# Shaping a minibinder against a YceI-like protein

The target is a lipid/polyisoprenoid-binding YceI-like domain-containing protein from Flavobacteriaceae.

Target sequence: MKKLNLIIVFLITITCYGQNCKAHISNKDEITEITTELWGGKLDSKSTIVNGKGYDIKLLIAMDKDVNKPYAILNIVNHVAAEDADIFDINFEEGAEYILKTEGGLIKLKIDKVFKSKKRFMSTFSVTNQIISSLTETDIKLLSTENISMFRVITENGQKLEGTVDKKNSKKLKLQFECFAKNNP

Starting binder sequence: MDVLDEAERIFLASGDENIINFGRLLRDYQAKFGRERAIRFLRFFLDSDNIQDNPKLRAAGEALYAKAKAE

A model of the two together, with the target as the first chain:
């Protein structure tokens, strides 16, 4: 009886761990043959059905496998109603920082590069901003062992994009970054 | 012909559903918010991937935008 109960618990545990150890995206460049992996997921999102307004913020660790050089990507998509498009002004500044709060401390990420925003129109506009930061070993350790509870990004004109990270998203991020660290020791 | 009316006309003739939809909105934008905001709205769209993937339409739109700014 006790041995059977232990076997059932052990099998359930193994199954749960096995389901979460894949990169979010893995892509090989056809010319350079460098594989890039993206690990991570959602920090926060909001969608309003009425006006198509909202946002999606993702935190990713990108790894160029042949160069073995990880970096962080903060991917910010804003959904902008057409009536607000001409006054929409969310931009980021190289040299600024954004903050991730964990139980183990603050992770401060310097914005090393800001890609030109990408805009797309259908019935509303979507505006995608991508921010690149170098990662230290300490940053990776905290990301892979701690839950992110809050974030703060300050725009070029001083607006605060900040919030609490939902526990489901925190857990998924930690598992993704834990798997990243396992697969890239 | 007004430069924004010309921009609307070329967008409506584009054959692309999303560019056509923008052309309709450009007319409404000018009526609702005035010419200066409509010109900025045109600028915002010209920077979009919708137009960047259409070189002839981008060139025409940029020329009209430059003319609108000069007026």
């Amino acid at each position: 009886m006790k041995k059977l109960n232990l076997i059932i618990v052990f099998l359930i545990t193994i199954t749960c761990y096995g389901q979460n150890c894949k990169a979010h995206i893995s892509n090989k460049d056809e010319i350079t043959e460098i594989t890039t992996e993206l690990w991570g997921g959602k920090l926060d999102s909001k969608s309003t059905i009425v006006n198509g307004k909202g946002y999606d913020i993702k935190l990713l660790i990108a790894m160029d496998k042949d160069v073995n050089k990880p970096y962080a990507i903060l991917n910010i998509v804003n959904h902008v109603a057409a009536e607000d498009a001409d006054i929409f002004d969310i931009n980021f500044e190289e040299g600024a920082e954004y903050i991730l709060k964990t139980e183990g401390g603050l992770i401060k990420l310097k914005i090393d590069k800001v890609f030109k925003s990408k805009k797309r129109f259908m019935s509303t506009f979507s505006v995608t901003n991508q921010i690149i930061s170098s990662l230290t070993e300490t940053d990776i350790k905290l990301l892979s062992t701690e839950n992110i509870s809050m974030f703060r990004v300050i725009t070029e004109n001083g607006q605060k994009l900040e919030g609490t990270v939902d526990k489901k998203n925190s857990k998924k991020l930690k598992l993704q970054f834990e798997c990243f660290a396992k697969n890239n020791p | 012909m007004d430069v924004l009316d010309e921009a609307e006309r070329i967008f409506l003739a584009s054959g692309d559903e999303n560019i056509i939809n923008f052309g309709r909105l450009l007319r409404d934008y000018q009526a609702k918010f005035g010419r200066e905001r409509a010109i900025r709205f045109l600028r915002f769209f010209l920077d979009s991937d919708n137009i960047q993937d259409n070189p002839k339409l981008r060139a025409a739109g940029e020329a009209l935008y430059a003319k609108a700014k000069a007026e």

All structures and binding outcomes here are computed predictions, not measurements.

## 1. F44L/S48D

Were the binder to take on F44L/S48D, the predicted result would be a large loss of binding. In the starting design, F44 on helix 3 rests against target A85, F88, K119, F125 and V127, a mostly nonpolar patch, while the binder's loop residue S48 touches target K119. The variant cannot be placed reliably, so its contacts cannot tell us whether the smaller side chain or the new charge is responsible. The starting design remains the baseline.

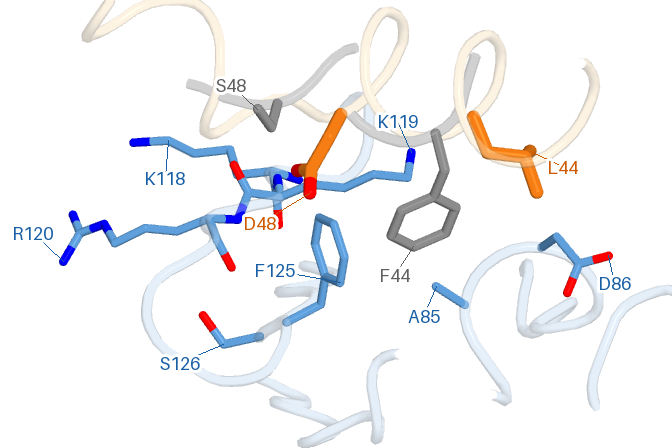
F44L/S48D overlaid on the earlier pose, with old side chains gray, new ones orange, and target residues including A85, K119 and F125 blue. Throughout, dashed lines are the polar contacts of just the one model drawn; some don't hold up in repeat predictions, and the text doesn't count them.

## 2. F44K/D49S

The F44K/D49S variant is predicted to bind far less tightly than the baseline and is dropped. Lysine brings charge to a position facing the nonpolar patch, and serine replaces binder D49, whose backbone hydrogen-bonds to that of target K119. Again, no dependable bound structure emerges to explain the loss.

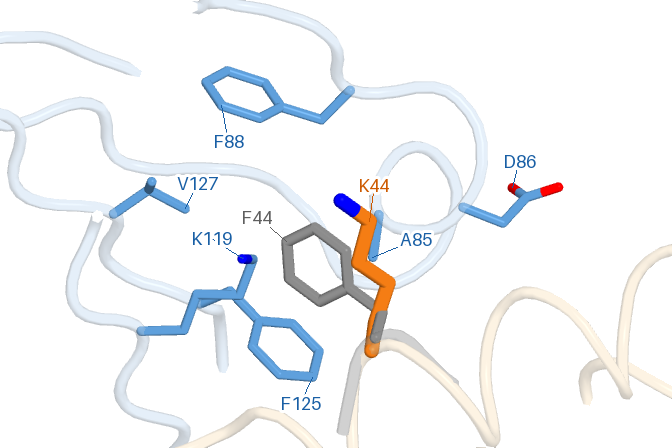
F44K overlaid on the earlier pose, near target A85, F88, F125 and V127.

## 3. Y29F/F44K

Following Y29F/F44K, the target is expected to be bound about as well as by the baseline. Without its hydroxyl, binder residue 29 on helix 2 still lies against target E83 and D86 but no longer hydrogen-bonds to them. Binder K44 bonds to the backbone of target A85 and F88 and touches F121, while other contacts around F121 shift. This rearrangement may offset the missing ring at 44. Neither change is kept.

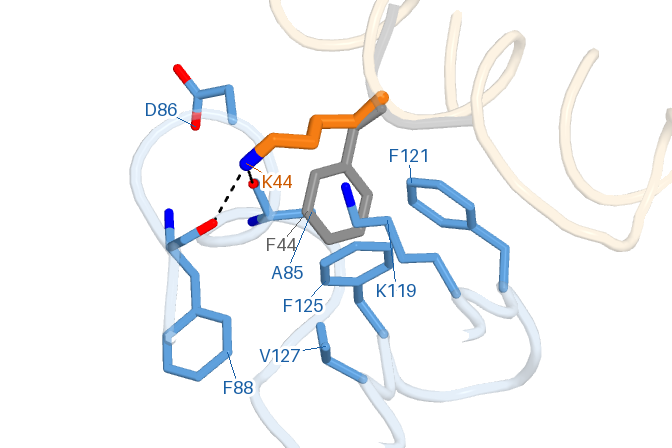
F44K among target A85, F88, F121 and F125.

## 4. N21E

As for N21E, the binder ends up binding better in the prediction. On helix 2, N21 only grazes target F121 and M122. The longer glutamate lies against target F121 and S123 and hydrogen-bonds to S123, so added reach is a plausible explanation. Binder Y29 also gains a bond to the backbone of target A82. This variant becomes the baseline.

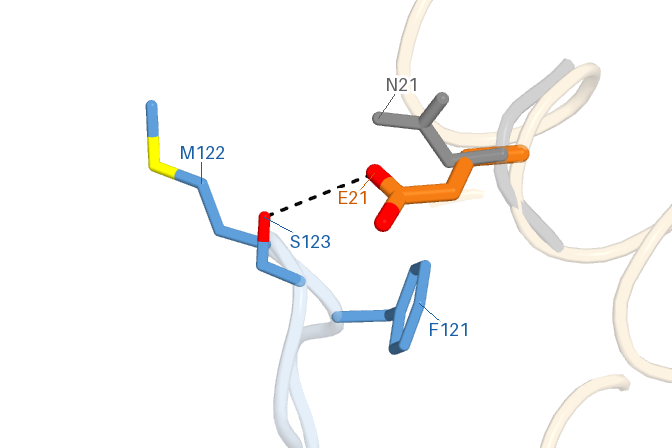
N21E beside target F121, M122 and S123.

## 5. Y29H/R43K

The Y29H/R43K substitutions enhance predicted affinity, and both are carried forward. Binder H29 gives up tyrosine's bonds to the target backbone but still touches target E83 and D86 and hydrogen-bonds to D86. Binder residue 43 makes no lasting contact before or after. Elsewhere, binder K32 gains a salt bridge to target E83, while binder E21 loses its bond to target S123. The smaller ring may make room for that bridge, though neither change is tested alone.

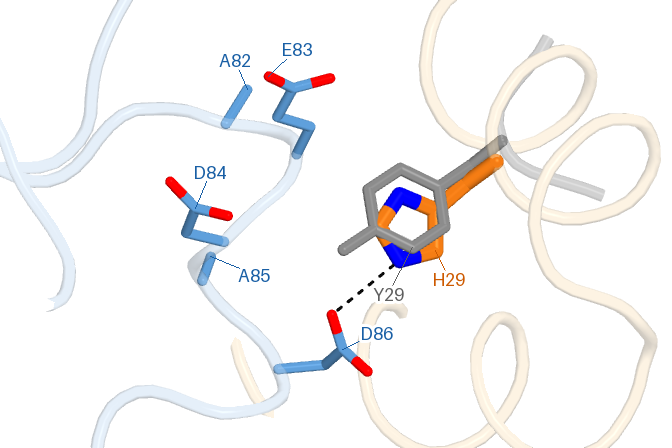
Y29H beside target A82, E83 and D86.

## 6. E21I/F33W

Were the binder to adopt E21I/F33W, modelled binding would fall sharply, so the baseline stands. Both binder positions keep their partners: 21 meets target F121, and 33 meets target E83. However, the bridge from binder K32 to E83 disappears. The bulky tryptophan may disturb its neighbor, but the isoleucine could also contribute.

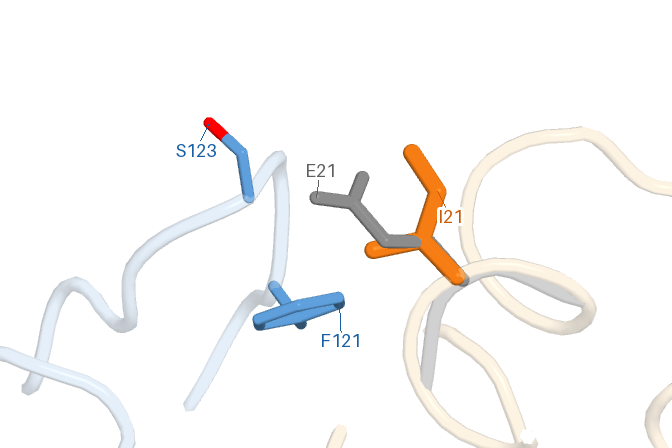
E21I near target F121 and S123.

## 7. E21D/L25F

The E21D/L25F variant is computed to bind less tightly than the baseline and is set aside. The shorter binder D21 scarcely reaches target F121, while binder F25 adds target A82 and F125 to leucine's contact with F121. Binder D47 gains a salt bridge to target K119, but binder H29 loses its contact with target E83 and its bond to D86, and binder N18 leaves target M122. The gains apparently do not repay these losses.

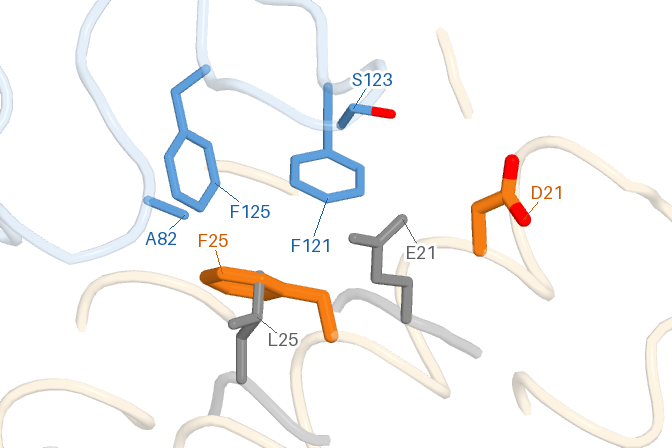
E21D/L25F with target A82, F121, S123 and F125.

## 8. K32M/R37M

Following K32M/R37M, the target is predicted to be bound far worse, and the baseline is retained. Binder K32 ordinarily pairs with target E83, while binder R37 forms a salt bridge with target D86 and bonds to the E83 backbone. Methionine is long but uncharged. No trustworthy complex is obtained, so lost attraction to this acidic patch is only a likely explanation.

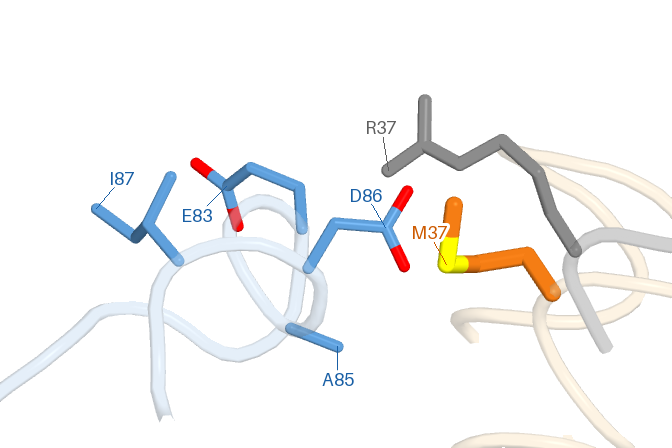
R37M near target E83, A85, D86 and I87.

## 9. N18D

As for N18D, the modelled binder ends up binding about as well as before. Asparagine and aspartate have similar shapes, and both rest against target M122, suggesting that the added charge matters little here. The baseline keeps N18.

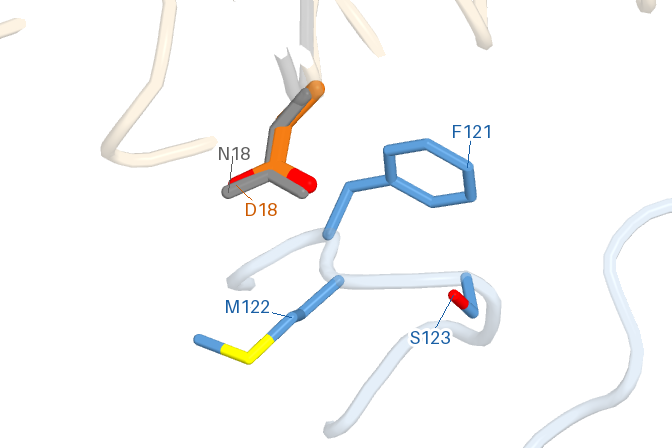
N18D beside target F121, M122 and S123.

## 10. K32R/S48E/N50Q

The K32R/S48E/N50Q substitutions greatly reduce predicted affinity and are discarded. Binder R32 preserves the bridge to target E83. Binder residue 48 moves from target K119 to R120 and F121, bonding to the F121 backbone. Binder Q50 keeps asparagine's bond to that backbone but loses its packing against F121, and binder N18 leaves target M122. The longer side chains at 48 and 50 may upset the fit along this target strand, despite a new bridge from binder D47 to target K119.

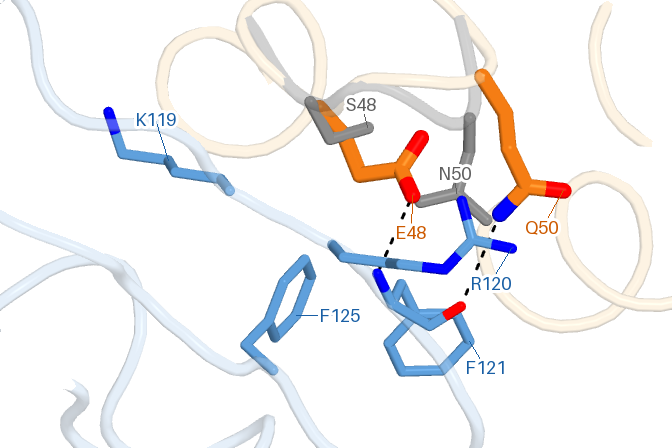
S48E/N50Q with target K119, R120, F121 and F125.

## 11. F33H/F41L/D49E

Were the binder to take on F33H/F41L/D49E, the expected result would be improved binding. Binder H33 keeps phenylalanine's contact with target E83 and adds a hydrogen bond. Binder E49 retains the backbone bond to target K119 and reaches R120 with a salt bridge. Binder L41 only brushes target A82, A85 and F125, where F41 sits snugly, and binder E21 regains its bond to target S123. The polar gains may outweigh the lighter packing, although no single change can be credited. All three enter the baseline.

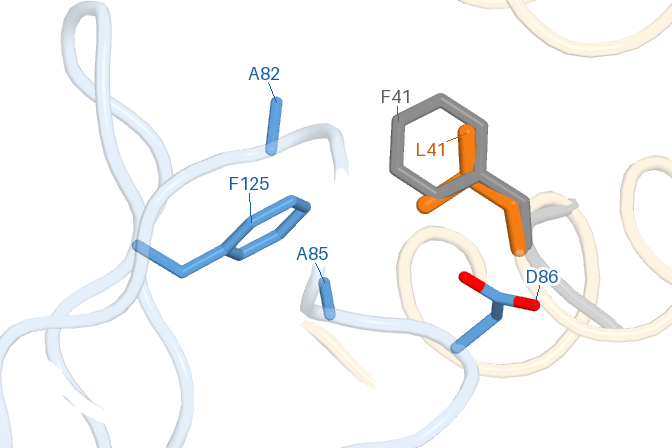
F41L near target A82, A85, D86 and F125.

## 12. F44N

The F44N variant is predicted to bind far less tightly than the baseline. Binder N44 hydrogen-bonds to target K119 and the A85 backbone, but of the ring's packing partners only target F125 remains. This lone change isolates position 44: a short polar side chain apparently cannot cover the patch, even with new hydrogen bonds. F44 stays.

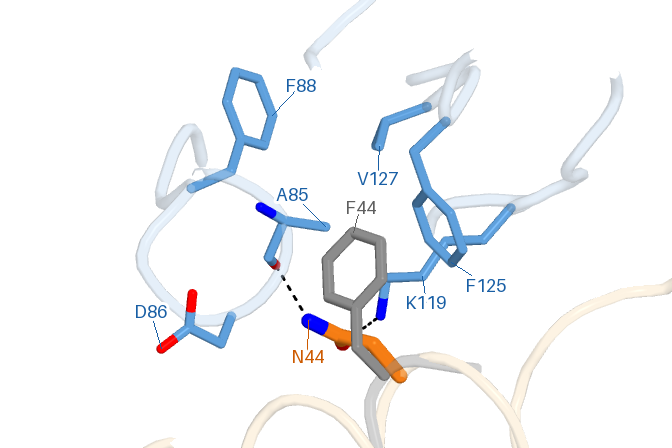
F44N among target A85, F88, K119, F125 and V127.

## 13. N18W/K32V/F44Y

Following N18W/K32V/F44Y, the target is expected to be bound worse, so the baseline holds. Binder W18 extends from target M122 onto F121 and S123, but binder V32 cannot bridge to target E83, and binder Y44 misses target F88 and V127. The hydrogen bonds from binder E21 and H33 also vanish. Tyrosine's hydroxyl may suit the nonpolar patch poorly, though the lost charge is an equally plausible cause.

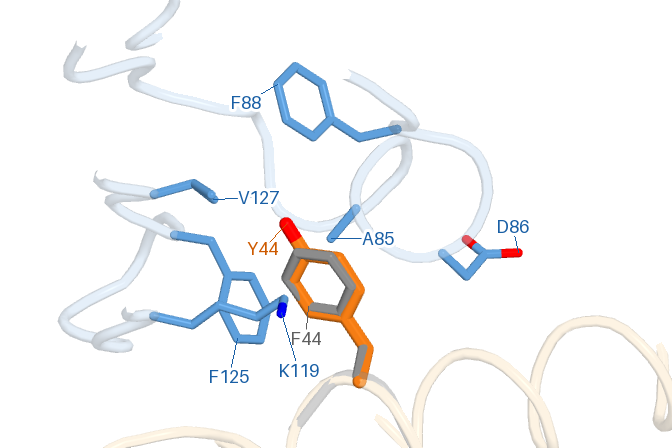
F44Y among target A85, F88, K119, F125 and V127.

## 14. R40I/F44I

As for R40I/F44I, the binder ends up with far weaker computed binding, and neither change is kept. Binder I40 forfeits arginine's bridge to target D86. Binder I44 touches target D86 but falls short of F88 and V127. Binder H29, K32 and H33 also lose their polar links to the target's acids, so the damage probably spans both patches.

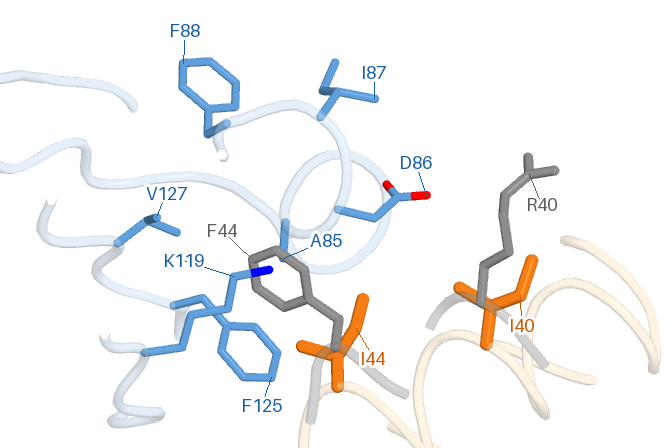
R40I/F44I with target D86, F88, F125 and V127.

## 15. F22W/H33N

The F22W/H33N substitutions sharply reduce predicted affinity and are not adopted. Binder F22 touches target F121 and F125, whereas tryptophan meets only F121. The shorter binder N33 loses histidine's hold on target E83. Binder N18 and E21 also part from target M122 and S123, perhaps because the larger ring shifts helix 2.

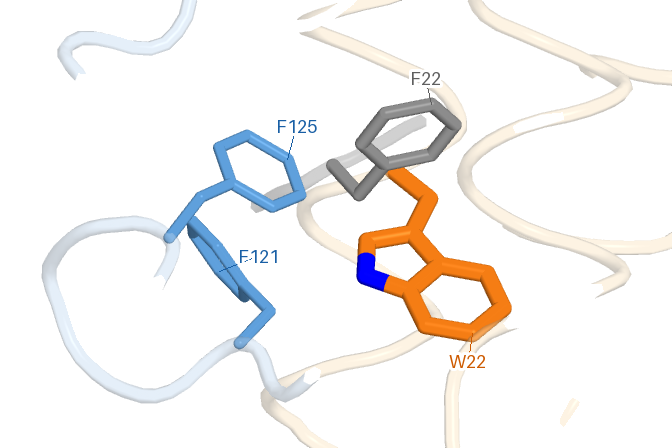
F22W beside target F121 and F125.

## What the target wants

The best design is variant 11, which carries N21E/Y29H/F33H/F41L/R43K/D49E. It is predicted to bind far better than the start, with a confidently modelled interface.

Final binder sequence: MDVLDEAERIFLASGDENIIEFGRLLRDHQAKHGRERAIRLLKFFLDSENIQDNPKLRAAGEALYAKAKAE

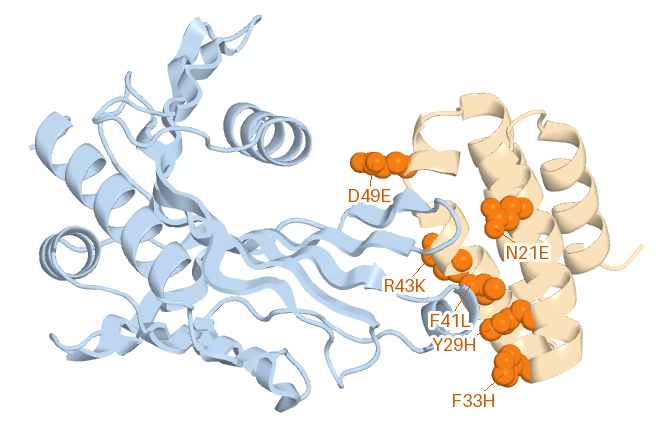
The whole final complex, with the target pale blue, the binder pale orange, and side chains that differ from the start as orange spheres.

Facing target E83 and D86, the predictions favor positive charges and hydrogen-bonding groups: binder K32, R37 and R40, with histidines at 29 and 33. Every variant that removes one of these charges fares worse, though always alongside other changes.

At the nonpolar patch around target F88, F125 and V127, they favor binder F44. Asparagine there is clearly costly, and lysine breaks even only in one rearranged interface. Binder F22, L25 and F45 supply further hydrophobic contact around target F121.

Along target K119 to S123, they favor binder glutamates at 21 and 49, long enough to reach target S123 and R120, with compact S48 and N50 retained on the binder.

The predictions discourage adding bulk simply to gain contact: variants with tryptophan at binder 18, 22 or 33, or phenylalanine at 25, all lose ground in the combinations tried.